# Fitting a nanobody to a polymerase beta nucleotidyltransferase domain

A surface that mixes acidic side chains with hydrophobic ones poses a double problem: a binder must cover the greasy parts while replacing the water it strips from the charges. Such was the site on this target, a polymerase beta nucleotidyltransferase domain-containing protein from Chloroflexota. Every structure and outcome below was computed, and none was measured.

Target: MSRRIDWQKTIPIWEGNQKIIVAWAFGSAQDGVVREGGDLDTAVFTTTPLTFNEQLTLLGKLQAALQFEDVDLVILNEANPILRFEAVSGKRLFCRDLSAMAGFVSLTAREYEDEMAQWQMALQKYH

Starting nanobody: QVQLQESGGGLVQAGGSLRLSCAASGNILRINPMGWYRQAPGKEREFVAAISYGGSADYADSVKGRFTISRDNAKNTVYLQMNSLKPEDTAVYYCASNYARYWGQGTQVTVSS

Numbering is sequential along each chain and follows no antibody scheme. The nanobody's CDR1 lay near the target's D41, N80, I82 and E86, its CDR2 near the target's F52 and E78, and its CDR3 near the target's Q55, D39 and D72. Each mutant was compared with the baseline, the best design up to that point. Replacements always refer to the binder.

1. S52M was predicted to be tolerated, without displacing the baseline. In CDR2, serine had hydrogen-bonded to the target's E78, whereas methionine lay against the target's Q55, I75 and E78. Nearby backbone hydrogen bonds to E78 rearranged, and the added packing may simply have offset the lost polar contact.

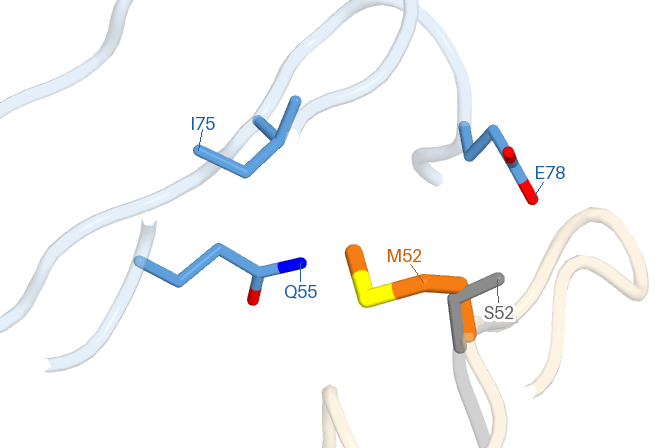
S52M beside the target's Q55, I75 and E78, with the old side chain gray, the new one orange and target residues blue. In every panel, a dashed line is a polar contact in that particular model; a bond that most other predictions lack is treated as absent in the text.

2. With Y53R/G55A/N98G, the modelled interface deteriorated sharply, leaving no reliable pose. In CDR2, Y53 had rested on the target's A79 and N80, and G55 had only grazed its E78. In CDR3, N98 had hydrogen-bonded to the target's D72, which a glycine cannot do through a side chain. No single replacement could be blamed.

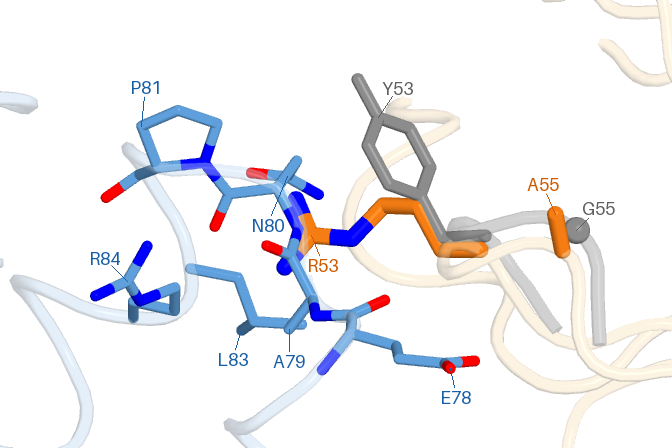
Y53R and G55A, overlaid on the earlier pose, near the target's E78, A79, N80, P81, L83 and R84.

3. N32Y made the nanobody far less likely to bind, by the model. This CDR1 asparagine had scarcely reached the target's E78, yet with tyrosine the binder could not be placed with confidence. The old contacts did not explain this, though the ring may have been too bulky.

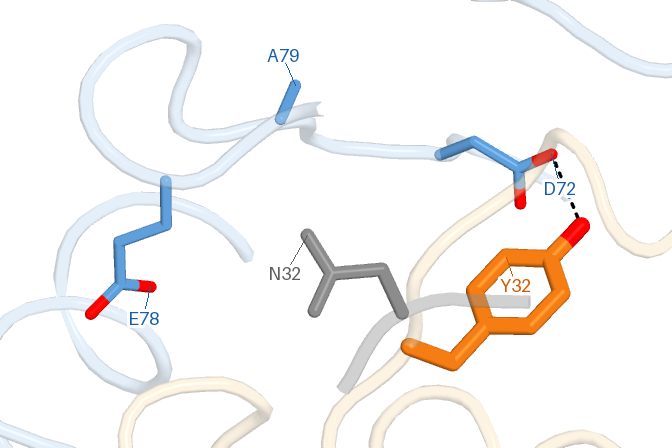
N32Y with the target's D72, E78 and A79.

4. R101K was predicted to be advantageous and became the baseline. The CDR3 arginine had formed a salt bridge with the target's D39, leaned on D70 and hydrogen-bonded to the backbone of V71. Lysine paired with the target's D39, D70 and D72, suggesting that its compact charged tip fitted better among the clustered carboxylates. The binder's Y53 also reached the target's P81.

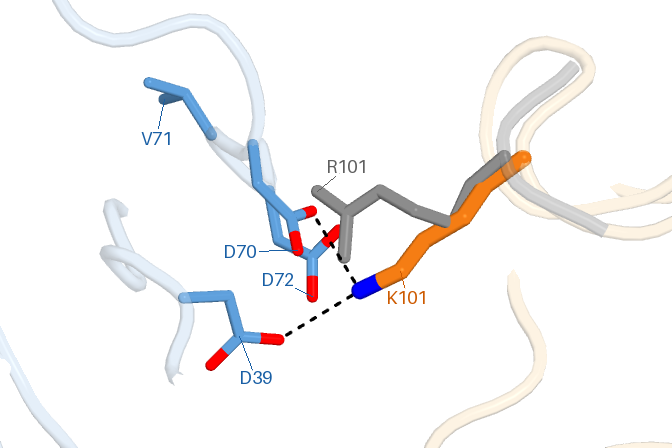
R101K among the target's D39, D70, V71 and D72.

5. The modelled interface improved with L29F/P33N/G54A, and all three replacements were carried forward. In CDR1, F29 kept leucine's contacts with the target's N80 and I82 and extended to W119, while N33 lay against the target's F52 as proline had. In CDR2, A54 kept a backbone hydrogen bond to the target's E78 and added packing there. The unchanged binder residue N32 now hydrogen-bonded to the target's D72 and L73 backbone and touched V74. This mutant alone could not apportion the credit.

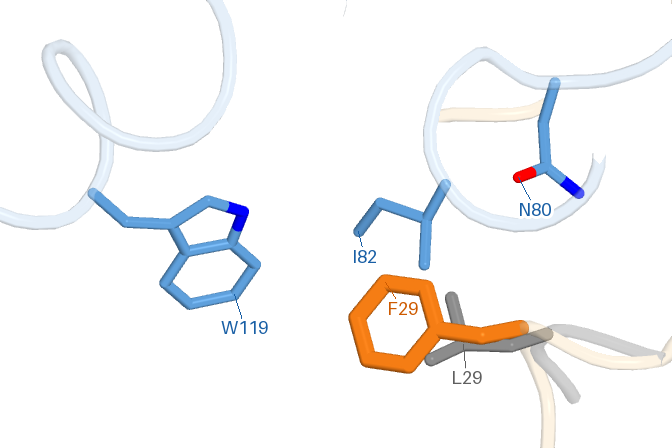
L29F beside the target's N80, I82 and W119.

6. N32L/N33I/A54R was predicted to be severely damaging. L32 still touched the target's V74 but lacked asparagine's hydrogen bonds, and I33 stayed on the target's F52. R54 lost the backbone bond to the target's E78 and brought positive charge close to its R84. The binder's N98 also let go of the target's D72. Lost hydrogen bonds and repulsion may both have contributed.

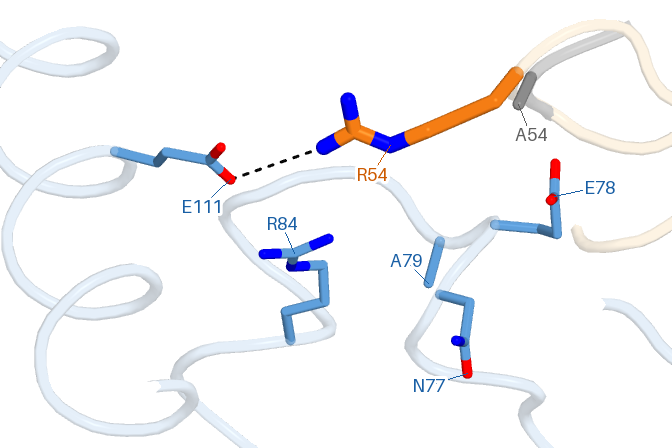
A54R near the target's N77, E78, A79, R84 and E111.

7. Y99K left the binder much less likely to bind, by the model. This CDR3 lysine kept tyrosine's hydrogen bonds to the target's Q55 and L73 backbone and much of its packing, trading L59 for L56. However, the binder's N32 lost its contacts. A charge probably suited this hydrophobic pocket poorly, however similar the neighbours looked.

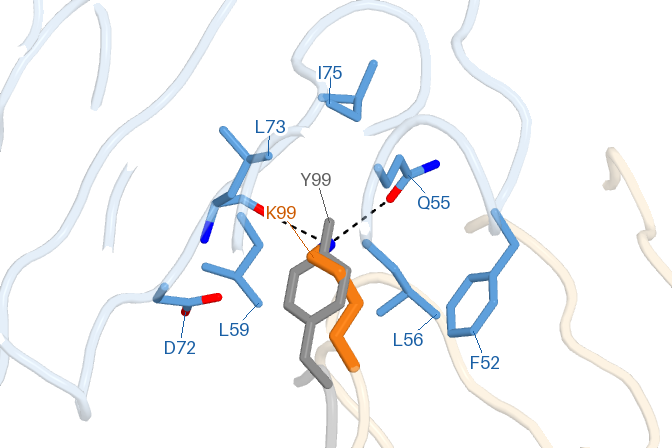
Y99K among the target's F52, Q55, L56, L59, D72, L73 and I75.

8. Under F29Y/N32P/A100G, the modelled interface deteriorated. Y29 held on to the target's N80 and I82 but no longer reached W119. P32 touched the target's V74 but could not donate the hydrogen bonds that asparagine had. Position 100, in CDR3, made no lasting contact either way, so the visible losses lay in CDR1.

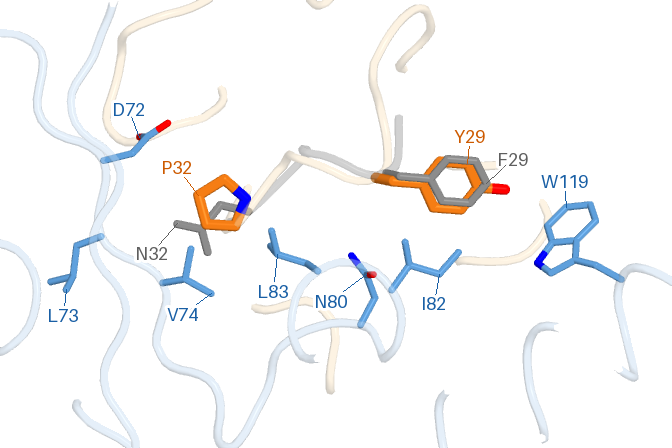
F29Y and N32P with the target's D72, L73, V74, N80, I82, L83 and W119.

9. R30I was predicted to be highly damaging. The CDR1 arginine had formed salt bridges with the target's D41 and E86, whereas isoleucine merely brushed its L83. The binder's K101 also lost its pairing with the target's D70. New backbone hydrogen bonds elsewhere apparently could not make up for the missing charge.

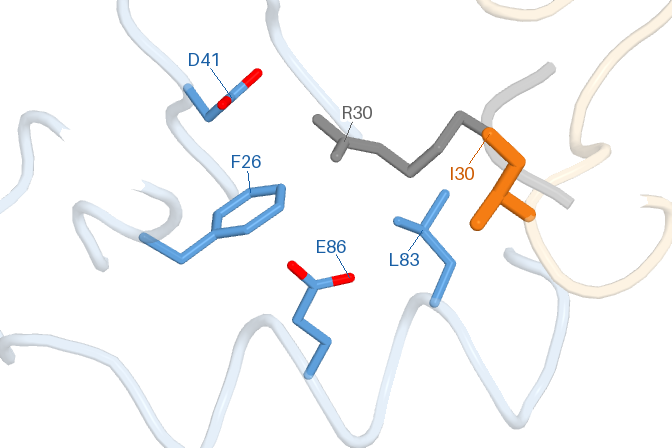
R30I near the target's F26, D41, L83 and E86.

10. The reversion A54G was less likely to bind, by the model. Glycine preserved the backbone hydrogen bond to the target's E78 but gave up the packing against it. This isolated one part of mutant 5 and suggested that the methyl group helped, through contact or by steadying the loop.

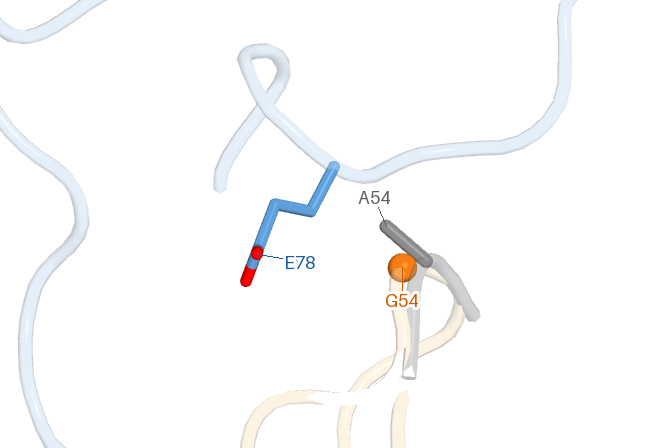
A54G beside the target's E78.

11. A50G caused the modelled interface to deteriorate steeply. This CDR2 alanine had sat against the target's F52, and glycine made no stable contact. The binder's N32 also slipped off the target's V74. Removing even one methyl probably left a gap beside the aromatic ring.

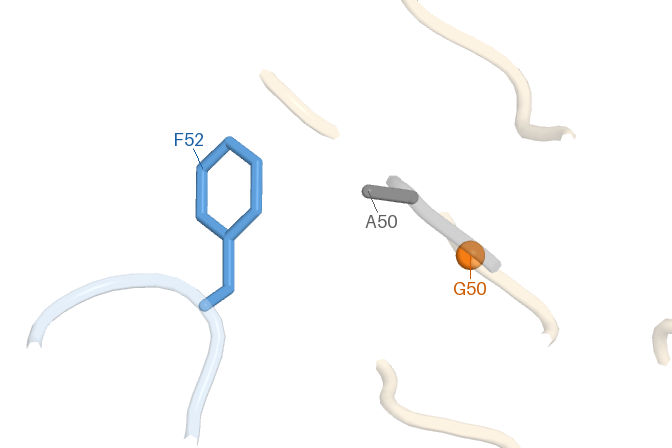
A50G beside the target's F52.

12. For N32D/N33D/S56L, the prediction was heavy damage. D32 left the target's D72, L73 and V74 for A79, N80 and L83, while D33 lost the target's F52. In CDR2, L56 exchanged a hydrogen bond to the target's E78 for packing on P49 and E78. The binder's R30 lost its salt bridge to the target's D41, and its A50 and D58 came off F52. The added negative charges may have pushed the binder out of register on this acidic surface.

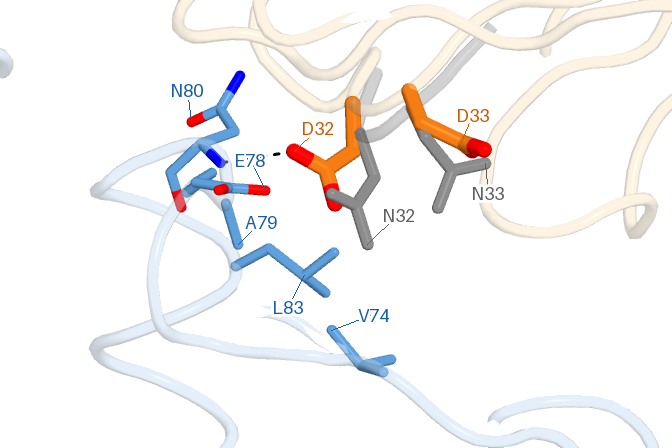
N32D and N33D, with the old binder overlaid on the new pose, near the target's V74, E78, A79, N80 and L83.

13. R30K/N33K/N98R was far less likely to bind, by the model, and yielded no dependable pose. The original residues had engaged the target's D41 and E86, its F52 and its D72, respectively. Extra positive charge was evidently no guarantee on an acidic site, although the replacements could not be judged separately.

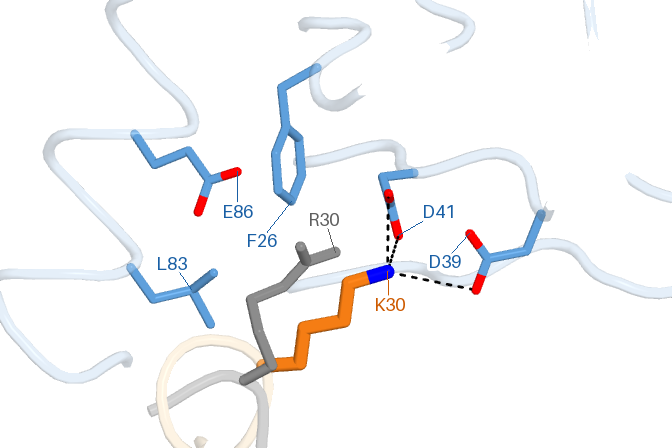
R30K near the target's F26, D39, D41, L83 and E86.

14. The modelled interface deteriorated with R30N. Asparagine gave up both salt bridges and only skimmed the target's D72. CDR1 shifted towards the target's L83, with the binder's F29 and N32 losing their hydrogen bonds. Polarity alone seemed unable to replace arginine's charge and reach.

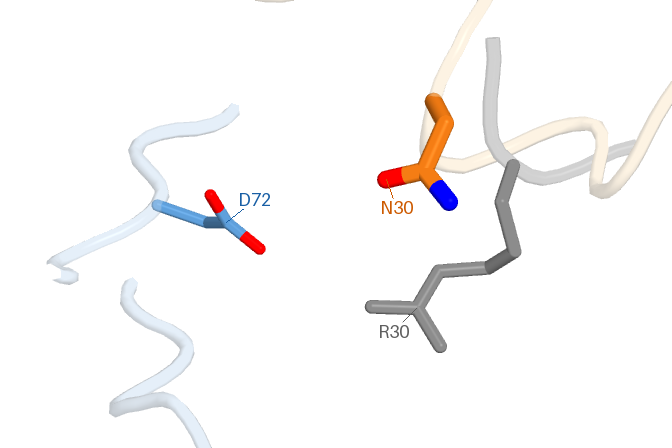
R30N, with the old binder overlaid on the new pose, near the target's D72.

15. N98D was predicted to be very damaging, and no trustworthy pose emerged. Asparagine had hydrogen-bonded to the target's D72. Aspartate has nearly the same shape, but probably set one negative charge against another where a donor had been.

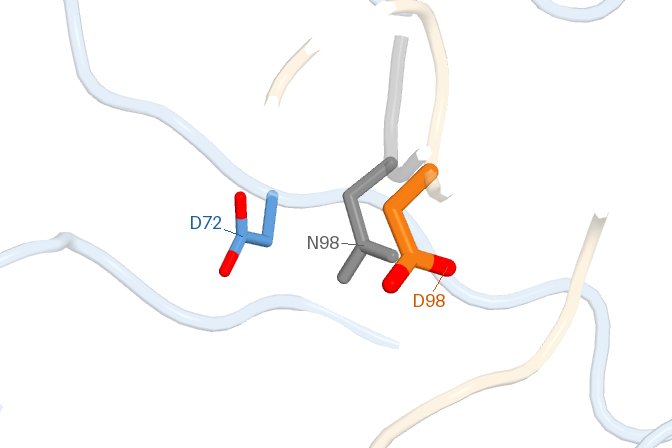
N98D beside the target's D72.

16. With R30K/I31H/N33W, binding became much less likely, by the model, and the pose was uncertain. These CDR1 replacements removed the arginine bridging the target's D41 and E86, an isoleucine lightly touching its N80 and L83, and the asparagine on its F52. As in mutant 13, lysine at position 30 was never tested alone, and tryptophan's bulk was another possible cause.

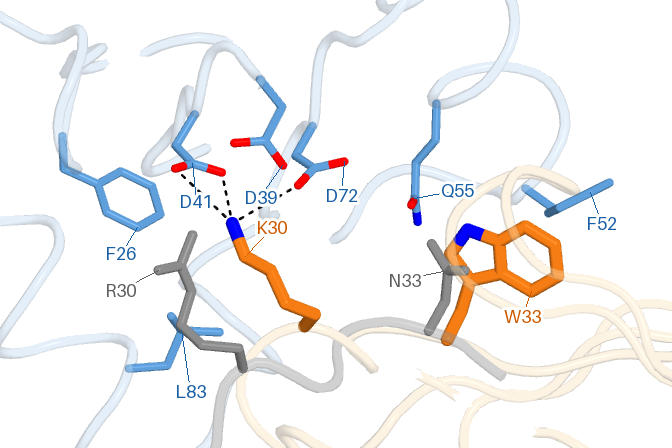
R30K and N33W with the target's F26, D39, D41, F52, Q55, D72 and L83.

17. N32R made the modelled interface deteriorate greatly. Arginine formed salt bridges with the target's D41 and D72 and lay against V74 and L83. However, asparagine's bond to the target's L73 backbone disappeared, as did the bond between the binder's N98 and the target's D72. The long side chain may have disrupted a close-fitting network that mattered more than its new salt bridges.

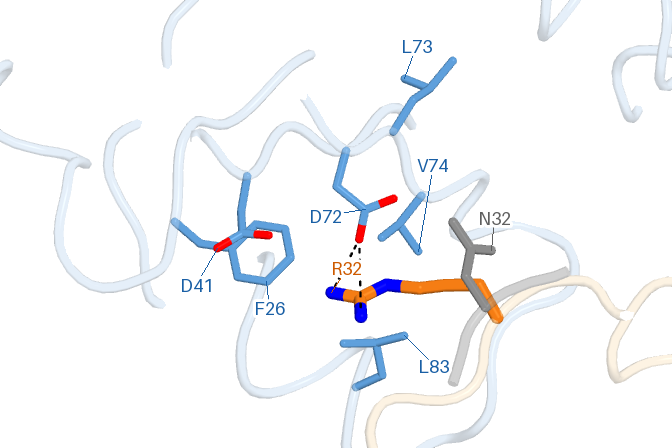
N32R among the target's F26, D41, D72, L73, V74 and L83.

The best design was mutant 5, carrying L29F/P33N/G54A/R101K. It had a confidently modelled interface and was predicted to be far more likely to bind than the starting nanobody.

Final nanobody: QVQLQESGGGLVQAGGSLRLSCAASGNIFRINNMGWYRQAPGKEREFVAAISYAGSADYADSVKGRFTISRDNAKNTVYLQMNSLKPEDTAVYYCASNYAKYWGQGTQVTVSS

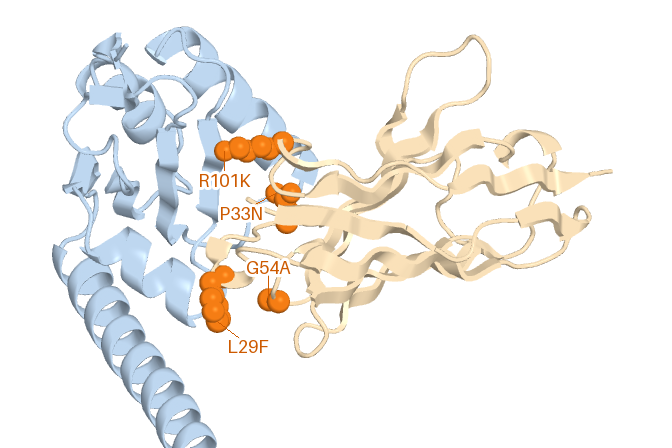
The final complex, with the target pale blue, the binder pale orange and side chains that differ from the start as orange spheres.

For this target, the predictions favor positive charge in particular places: arginine at binder position 30 for the target's D41 and E86, and lysine at 101 for its D39 and D70. They favor compact, neutral hydrogen-bond donors beside the target's D72, supplied by the binder's N32 and N98. For packing, they favor the binder's Y99 in the pocket by the target's F52 and L73, A50 against the target's F52, and A54 against its E78. The binder's F29, reaching the target's I82 and W119, and N33 belonged to the best design but were never tested singly. The predictions argue against acidic residues facing the target's D72, bulky residues at binder position 32, lysine at 99, uncharged residues at 30, and glycine at 50 or 54.